# Design review: a minibinder for a Pediococcus inopinatus GGDEF protein

A helical tyrosine marks this site on the GGDEF domain-containing protein of Pediococcus inopinatus. The 78-residue starting binder lays its first strand past that ring and along a target strand, rests its second on the tyrosine's helix, and meets the target's C-terminal tail with its third.

Target sequence: MIRYFKKILQRHLSIFKDSDQPFTMIAFDIDHFKRVNDQHGHLAGNAVLKAVSKITADKVKTVPQAEAYRVGGEEFNILLPDVTLAEAATFSYQLQSEIRKTAFKINDNENLHITISVGVSALQKSDITQNLLYERTDQMLYHSKGKGRDSVSVSDPETITDPRTPNTAIKHD

Starting binder: MSSYYNVKAEDREFNGKTFFIMIFTRYLESDPSRPVGDEQFVSEGLLSSGRLARPKNFSSFPPDVQAFILREARRIAR

The two are predicted to dock like this:
Amino acid sequence: MIRYFKKILQRHLSIFKDSDQPFTMIAFDIDHFKRVNDQHGHLAGNAVLKAVSKITADKVKTVPQAEAYRVGGEEFNILLPDVTLAEAATFSYQLQSEIRKTAFKINDNENLHITISVGVSALQKSDITQNLLYERTDQMLYHSKGKGRDSVSVSDPETITDPRTPNTAIKHD
Amino acid sequence: MSSYYNVKAEDREFNGKTFFIMIFTRYLESDPSRPVGDEQFVSEGLLSSGRLARPKNFSSFPPDVQAFILREARRIAR
């Protein structure tokens, strides 16, 4: 995890430094995946991984030049060239929603419902190495898990930029 | 002090159109148990053709759509 992936991120950092093209990264984990294996066996766990991989690949195809990677048993990374942080947050929620709504068949008589926890970050001009993006994204994933899982967390950019949407405040209570 | 956003979002229908309403709630990394400041939202129209929809300017929506979005955003934020 890896020299090839690290080189891809290094290349995108170089492109980002030379241009204004946004670049975002998503990391997500399948919530309670050990529980799936423990309760239903490793064949069920593999069926869930396969189905999550298919859903992820299908959504990634809708974004030009996007790529998805499985990194470790239940963790996935998605690289989104030319996608803003706000757009990547939208992508992440749609992916999370589709996975949440899916009945994952594990055998003839059983379906599982699963969720994912998601971390999202974008390259910043202040990034001196590609590791900063990776670490920031992983930290956001950590915050999603700490929030109770089934959650999306997005790094605070220097601003959350939506030049066409006013930031309309909504007060709790 | 470093901060991040937790995101909530839902699809809501109004007058035959689907709106994708997103709520960003800000937290400090040092104290993630408690939100800080006002929440913000981004509303989008129906996503079509598989590409990510561009956010629309909230003030460009008709007044009845604006009222609908704010009402639903408050429900999502609760």

None of these binders has been made or assayed, so all structures and binding effects are predictions. Each variant is built on and compared with the baseline, the best design so far, and its substitutions are dropped unless stated otherwise.

1. Carrying Q40→V and R74→E, the binder is about unchanged in predicted binding. Q40, in the third strand, lies against target N167, whereas valine meets target I170. Helical position 74 gives up only a glancing contact with that isoleucine, so the exchange may be roughly even.

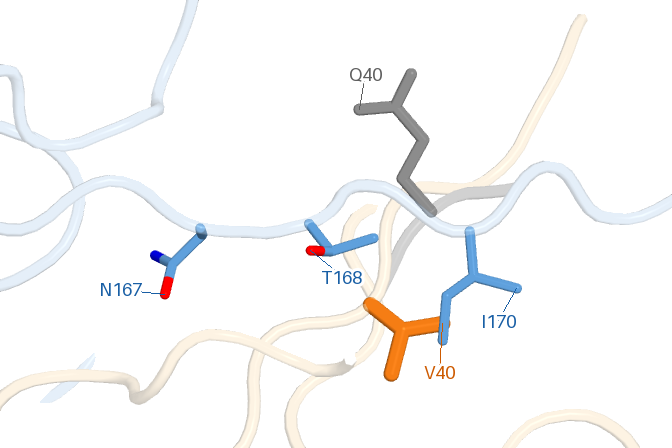
Q40→V beside target N167, T168 and I170, with the old side chain gray, the new one orange and target residues blue. Throughout, dashed lines are the polar contacts of just the one model drawn; a bond that most other predictions lack is treated as absent in the text.

2. With P32→V and L47→E, the binder is expected to bind much as the baseline does. Both loop residues are marginal here: position 32 goes from grazing target K147 to grazing H143, and position 47 loses a faint touch on target Q94.

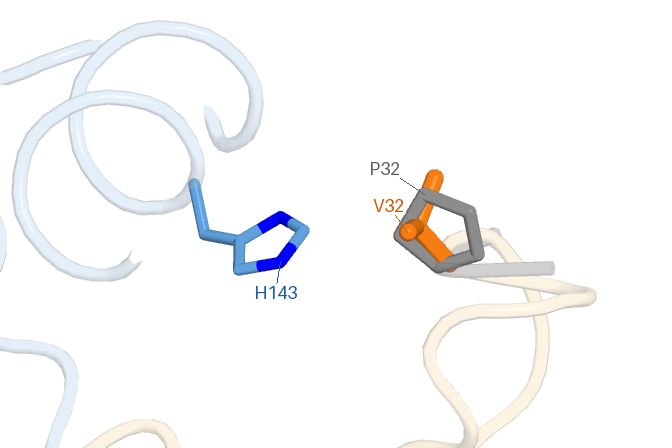
P32→V beside target H143.

3. The M22→D, Y27→T variant is predicted to lose much of its affinity. In the baseline's second strand, M22 covers target A89 and T90, and Y27 hydrogen-bonds to target K147. The variant cannot be placed reliably, but burying a carboxylate or shortening the tyrosine could each be costly.

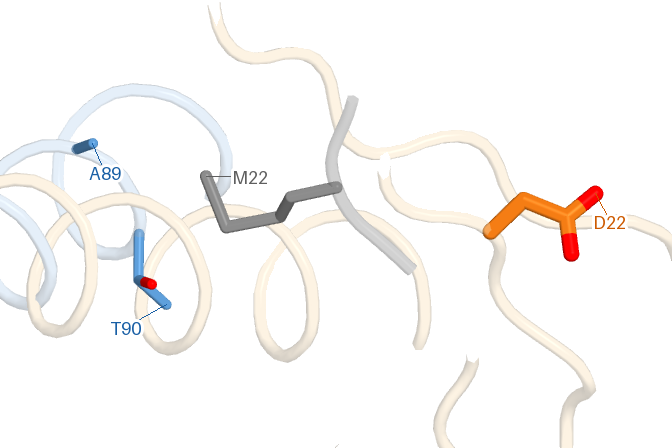
M22→D, overlaid on the baseline pose, with target A89 and T90.

4. Introducing S3→T and N6→H greatly raises predicted affinity, and this variant becomes the baseline. In the first strand, T3 keeps serine's hydrogen bonds to target D156. H6 gives up asparagine's bond to the target V152 backbone, retains one to S151, and lays its ring against K147 and S151. Binder E29 also gains a hydrogen bond to target H143. The added packing may help, though neither substitution is isolated.

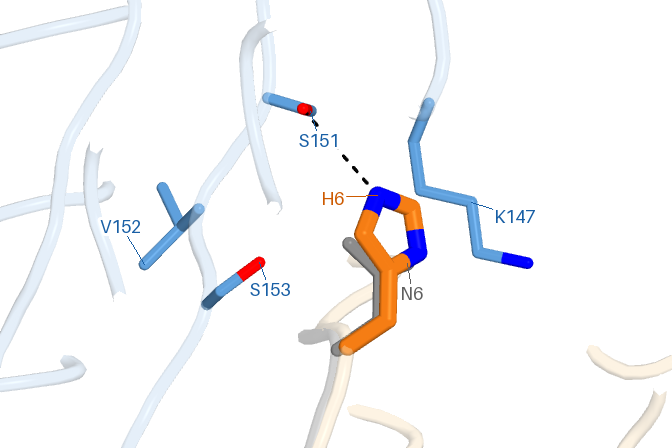
N6→H with target K147, S151, V152 and S153.

5. Within the binder, Q40→N with F58→L decreases modelled affinity. In this baseline, Q40 pairs its backbone with target I170 and leans on I170 and H172; the shorter asparagine only skims the tail. Loop position 58 loses its light contact with target N167 and T168, so a looser hold on the tail is plausible.

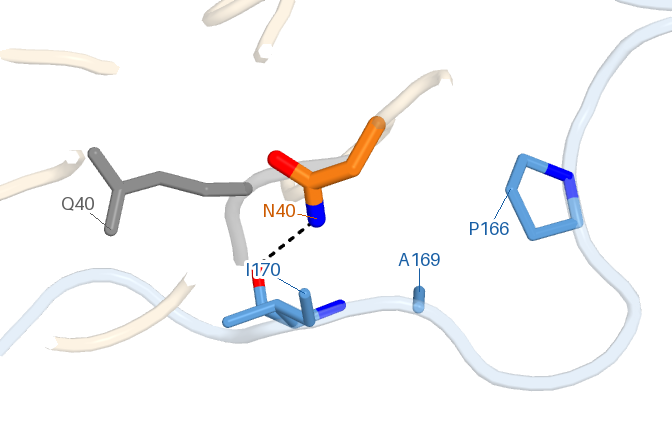
Q40→N, with the baseline overlaid on the variant's pose, near target P166, A169 and I170.

6. In the models, H6→N with M22→L appears to compromise binding severely. N6 recovers the bond to the target V152 backbone but lacks the ring's contacts with K147 and S151. Branched L22 meets target T90 and Y93, where methionine covers A89 and T90, and the binder shifts. Either substitution could be responsible.

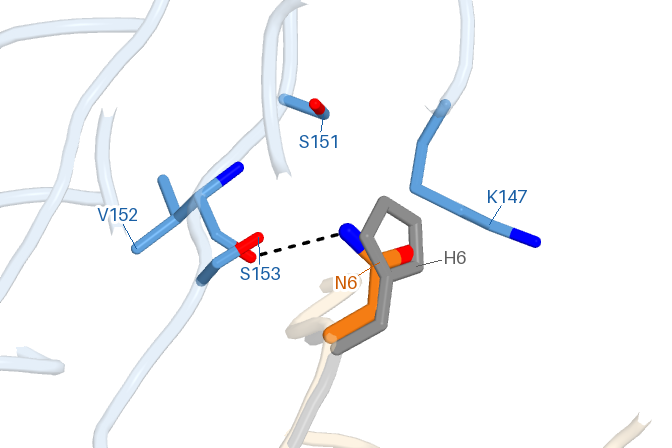
H6→N with target K147, S151, V152 and S153.

7. Carrying Y4→D and L70→D, the binder is heavily impaired in predicted binding, with no dependable pose. Y4 normally spans target M140, H143 and S153, a surface that a small charged group would cover poorly. L70 hardly reaches target I170, but aspartate there might destabilize the binder's helix.

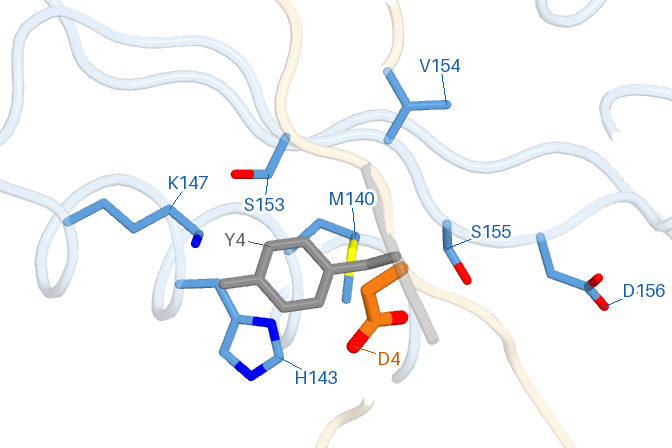
Y4→D with target M140, H143, K147 and S153 through D156.

8. With D11→W and P55→L, the design is expected to bind far more weakly. First-strand D11 hydrogen-bonds to target Y93, whereas tryptophan rests on target Q94. Loop residue P55 fits against target A86 and E87, and leucine keeps only A86. Backbone bonds to the tail also disappear, so the cost may be distributed.

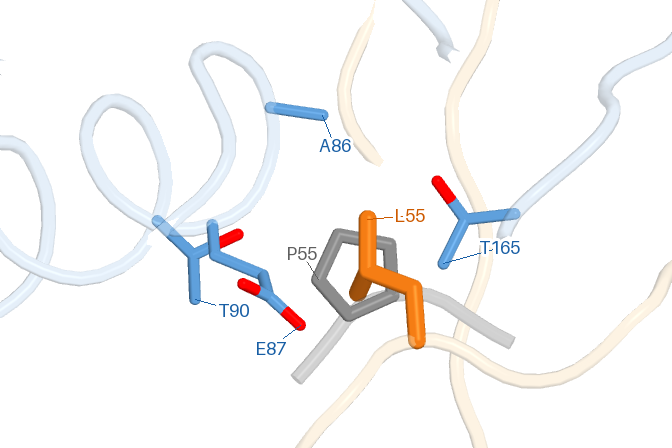
P55→L with target A86, E87, T90 and T165.

9. The E39→L, R51→V variant is predicted to lose affinity. Either residue at third-strand position 39 only brushes target A169 through K171, while loop position 51 swaps slight contacts with target K59 and T62 for one with Q94. These contacts explain little, although hydrogen bonds to target Y93, H143 and T168 vanish elsewhere.

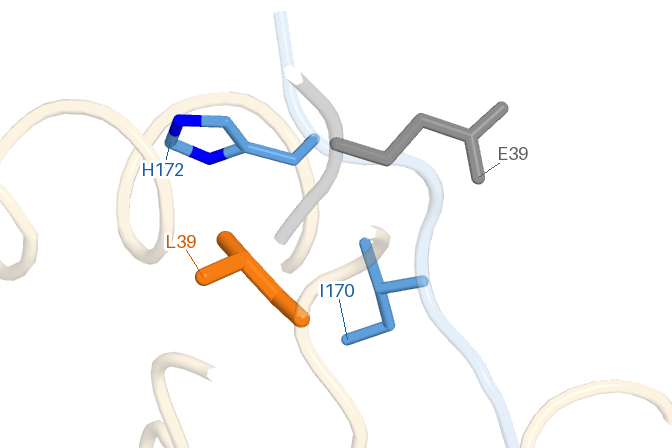
E39→L, with the baseline overlaid on the variant's pose, near target I170 and H172.

10. Introducing E39→L and F58→L lowers computed affinity. L39 again just skims the tail, and L58 sits more firmly on target T168 than phenylalanine does. Hydrogen bonds are rearranged elsewhere, and the loss of those from binder D11, E29 and D38 may outweigh the gains.

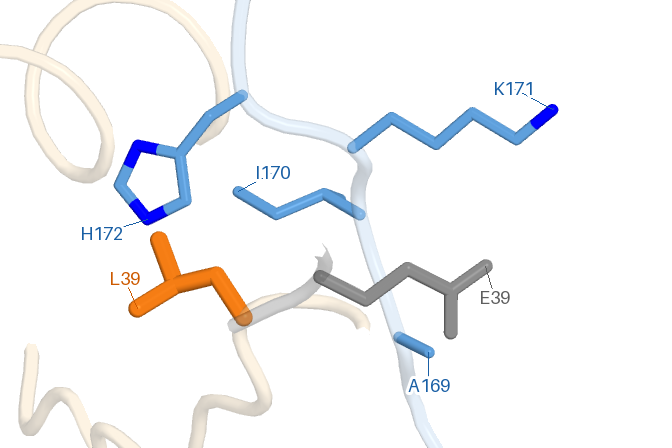
E39→L with target A169 through H172.

11. Within the binder, E29→L with F41→L sharply decreases predicted affinity. Loop residue L29 touches target Q139 and H143 but cannot reproduce glutamate's hydrogen bond to the histidine. Position 41 moves from target A169 to T168 and I170, and binder E39 replaces Q40 as the backbone partner of I170, suggesting that the tail slips in register.

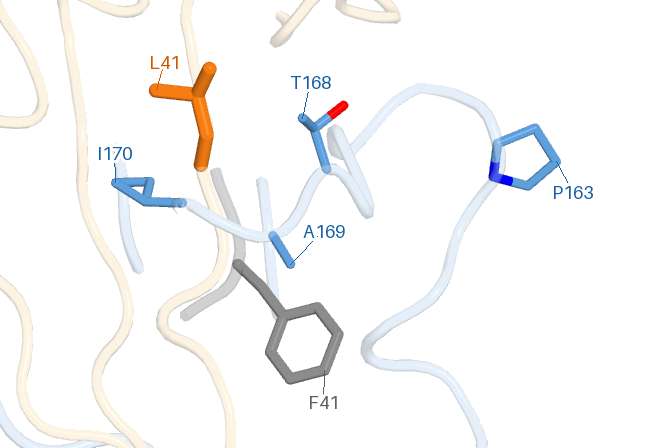
F41→L with target P163, T168, A169 and I170.

12. As modelled, Y27→H with R54→N appears to weaken binding greatly, and no trustworthy pose emerges. In the baseline, Y27 bonds to target K147 and loop residue R54 forms a salt bridge with target E87. Both replacements are shorter and asparagine is uncharged, so lost reach or charge pairing could be the cause.

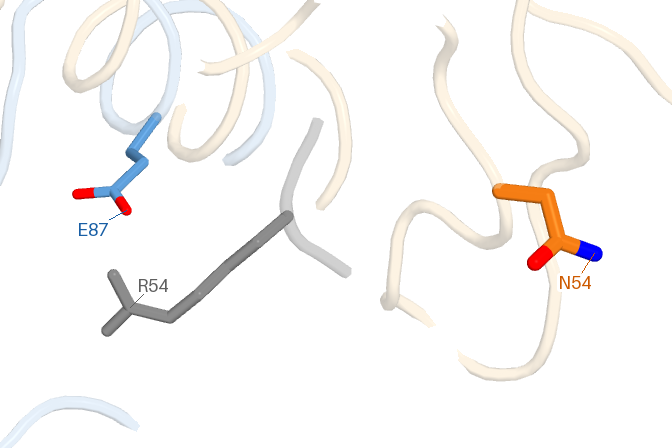
R54→N, overlaid on the baseline pose, with target E87.

13. Carrying T3→S and E29→S, the binder is impaired in predicted binding. S3 makes the same contacts with target D156 as threonine, whereas S29 scarcely reaches target H143 and loses the hydrogen bond. That points toward position 29 without isolating it.

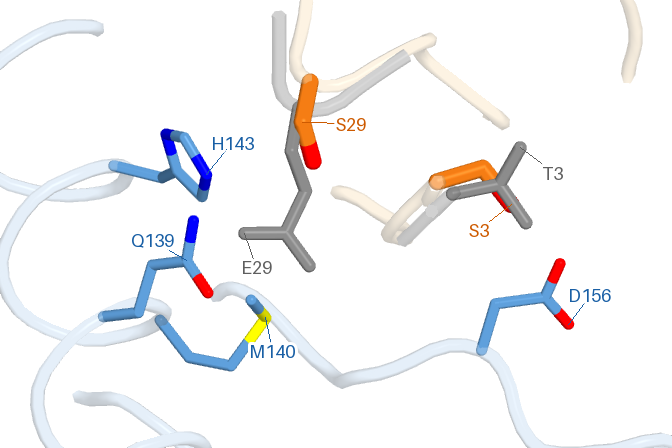
T3→S and E29→S with target Q139, M140, H143 and D156.

14. With F24→V and R54→M, the design is expected to be a much weaker binder, and its placement is uncertain. Valine may be too short to replace second-strand F24 against target A89. Methionine keeps much of arginine's length but, like asparagine, cannot form the salt bridge with target E87.

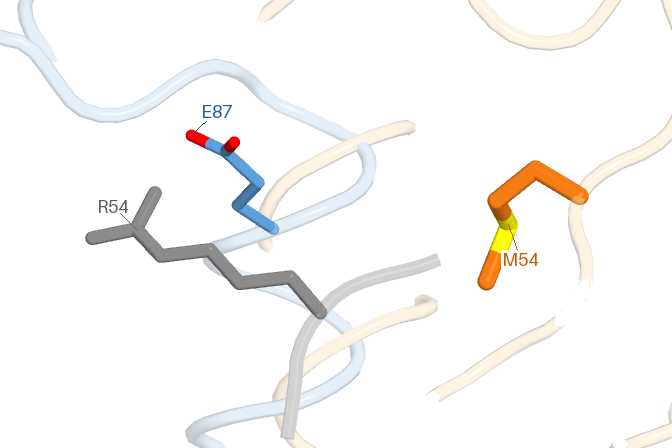
R54→M, overlaid on the baseline pose, with target E87.

15. The F20→Y, L52→P variant is predicted to lose affinity. Second-strand position 20 slides from target T90 and Y93 to Y93 and Q94. In the loop, proline keeps leucine's contact with target F91 but trades nonpolar V63 for charged E87. The binder shifts and sheds bonds to the tail, perhaps reflecting a poorer hydrophobic fit.

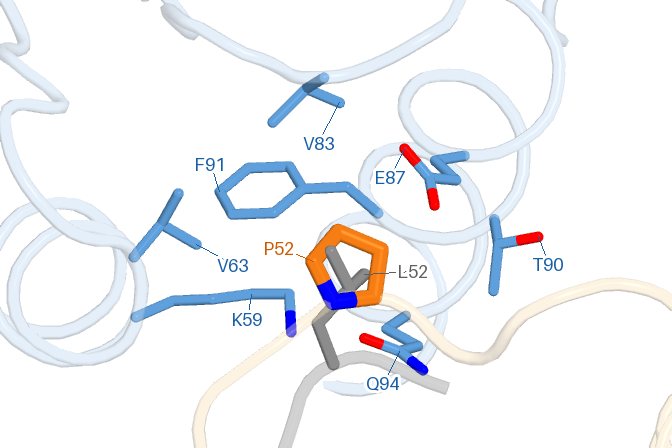
L52→P with target residues including V63, E87, T90 and F91.

16. Introducing D11→L and F58→A steeply lowers computed affinity. Neither new residue holds a steady contact: D11's hydrogen bonds to target Y93 go, as does F58's light touch on target N167 and T168. As with tryptophan at position 11, losing the polar partner for Y93 may matter, but backbone bonds to the tail are again lost too.

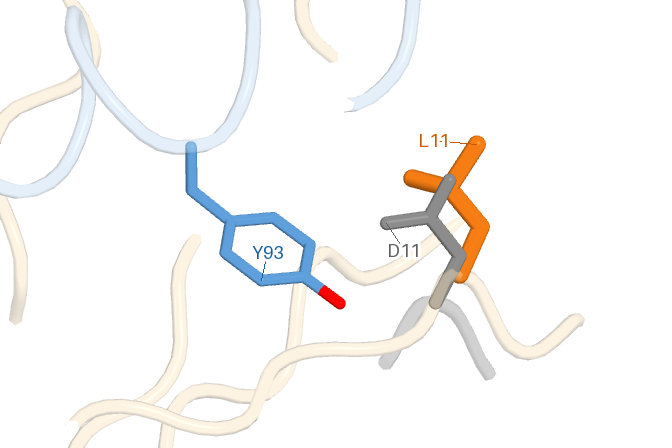
D11→L beside target Y93.

17. Within the binder, L46→S with A53→L greatly increases predicted affinity, and this variant becomes the baseline. Both positions are in the loop. S46 grazes target Q94, where leucine has no lasting contact, and L53 lightly touches target T90 and Q94 in place of alanine's backbone bond to Q94. These contacts do not explain so large a gain. The effect may be indirect, since binder Y5 and F24 now press on target V154 and the A9 backbone bonds to target Y93, although D11's bond to that tyrosine is lost.

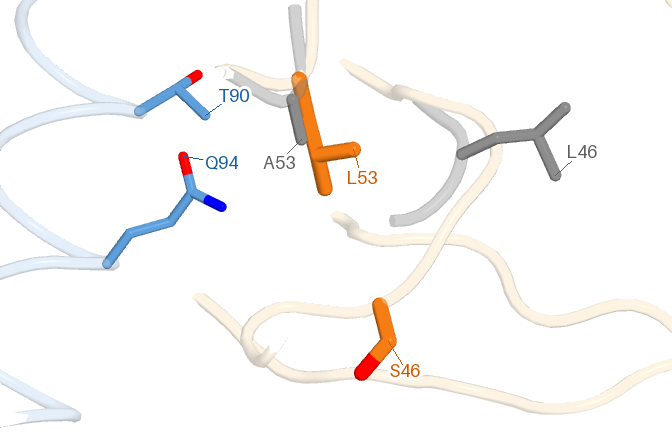
A53→L and L46→S with target T90 and Q94.

The best design overall is variant 17, carrying S3→T, N6→H, L46→S and A53→L. It is predicted to bind far better than the starting binder, and its interface is modelled with confidence.

Final binder: MSTYYHVKAEDREFNGKTFFIMIFTRYLESDPSRPVGDEQFVSEGSLSSGRLLRPKNFSSFPPDVQAFILREARRIAR

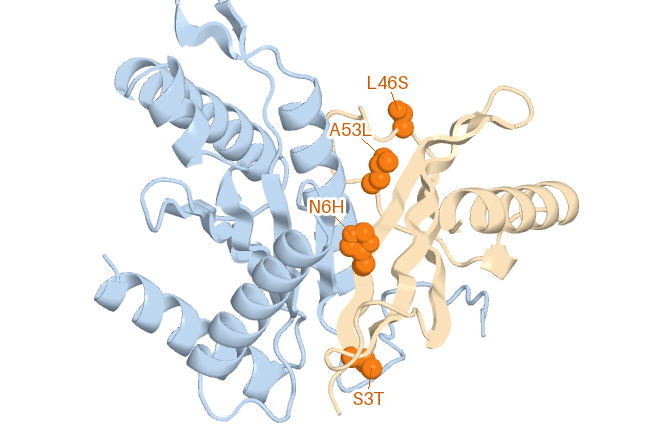
The final complex, with the target pale blue, the binder pale orange and side chains that differ from the start as orange spheres.

The predictions favor a first strand that pairs with target V152 and V154 through binder V7 and Y5. Around it they favor rings at binder positions 4, 6 and 27, facing target M140, H143, K147 and S151, together with polar partners: T3 and R26 for target D156, and E29 for target H143.

Along the helix bearing target Y93, the preferred binder surface is nonpolar, built from F20, M22, F24, L52 and P55, with a positive R54 opposite target E87. With S46 and L53 present, the loop offers target Q94 backbone hydrogen bonds from L47, S49 and R51. Binder D38, Q40, F41 and F58 hold the tail with a mix of polar and aromatic contacts, though its pairing varies even among favorable designs.

Because every substitution comes paired with another, these single-position preferences remain inferences. The models argue against putting aspartate at hydrophobic contacts, shrinking the interface aromatics, removing the charge at position 54, and replacing the acidic side chains at positions 11, 29 and 39 with nonpolar ones.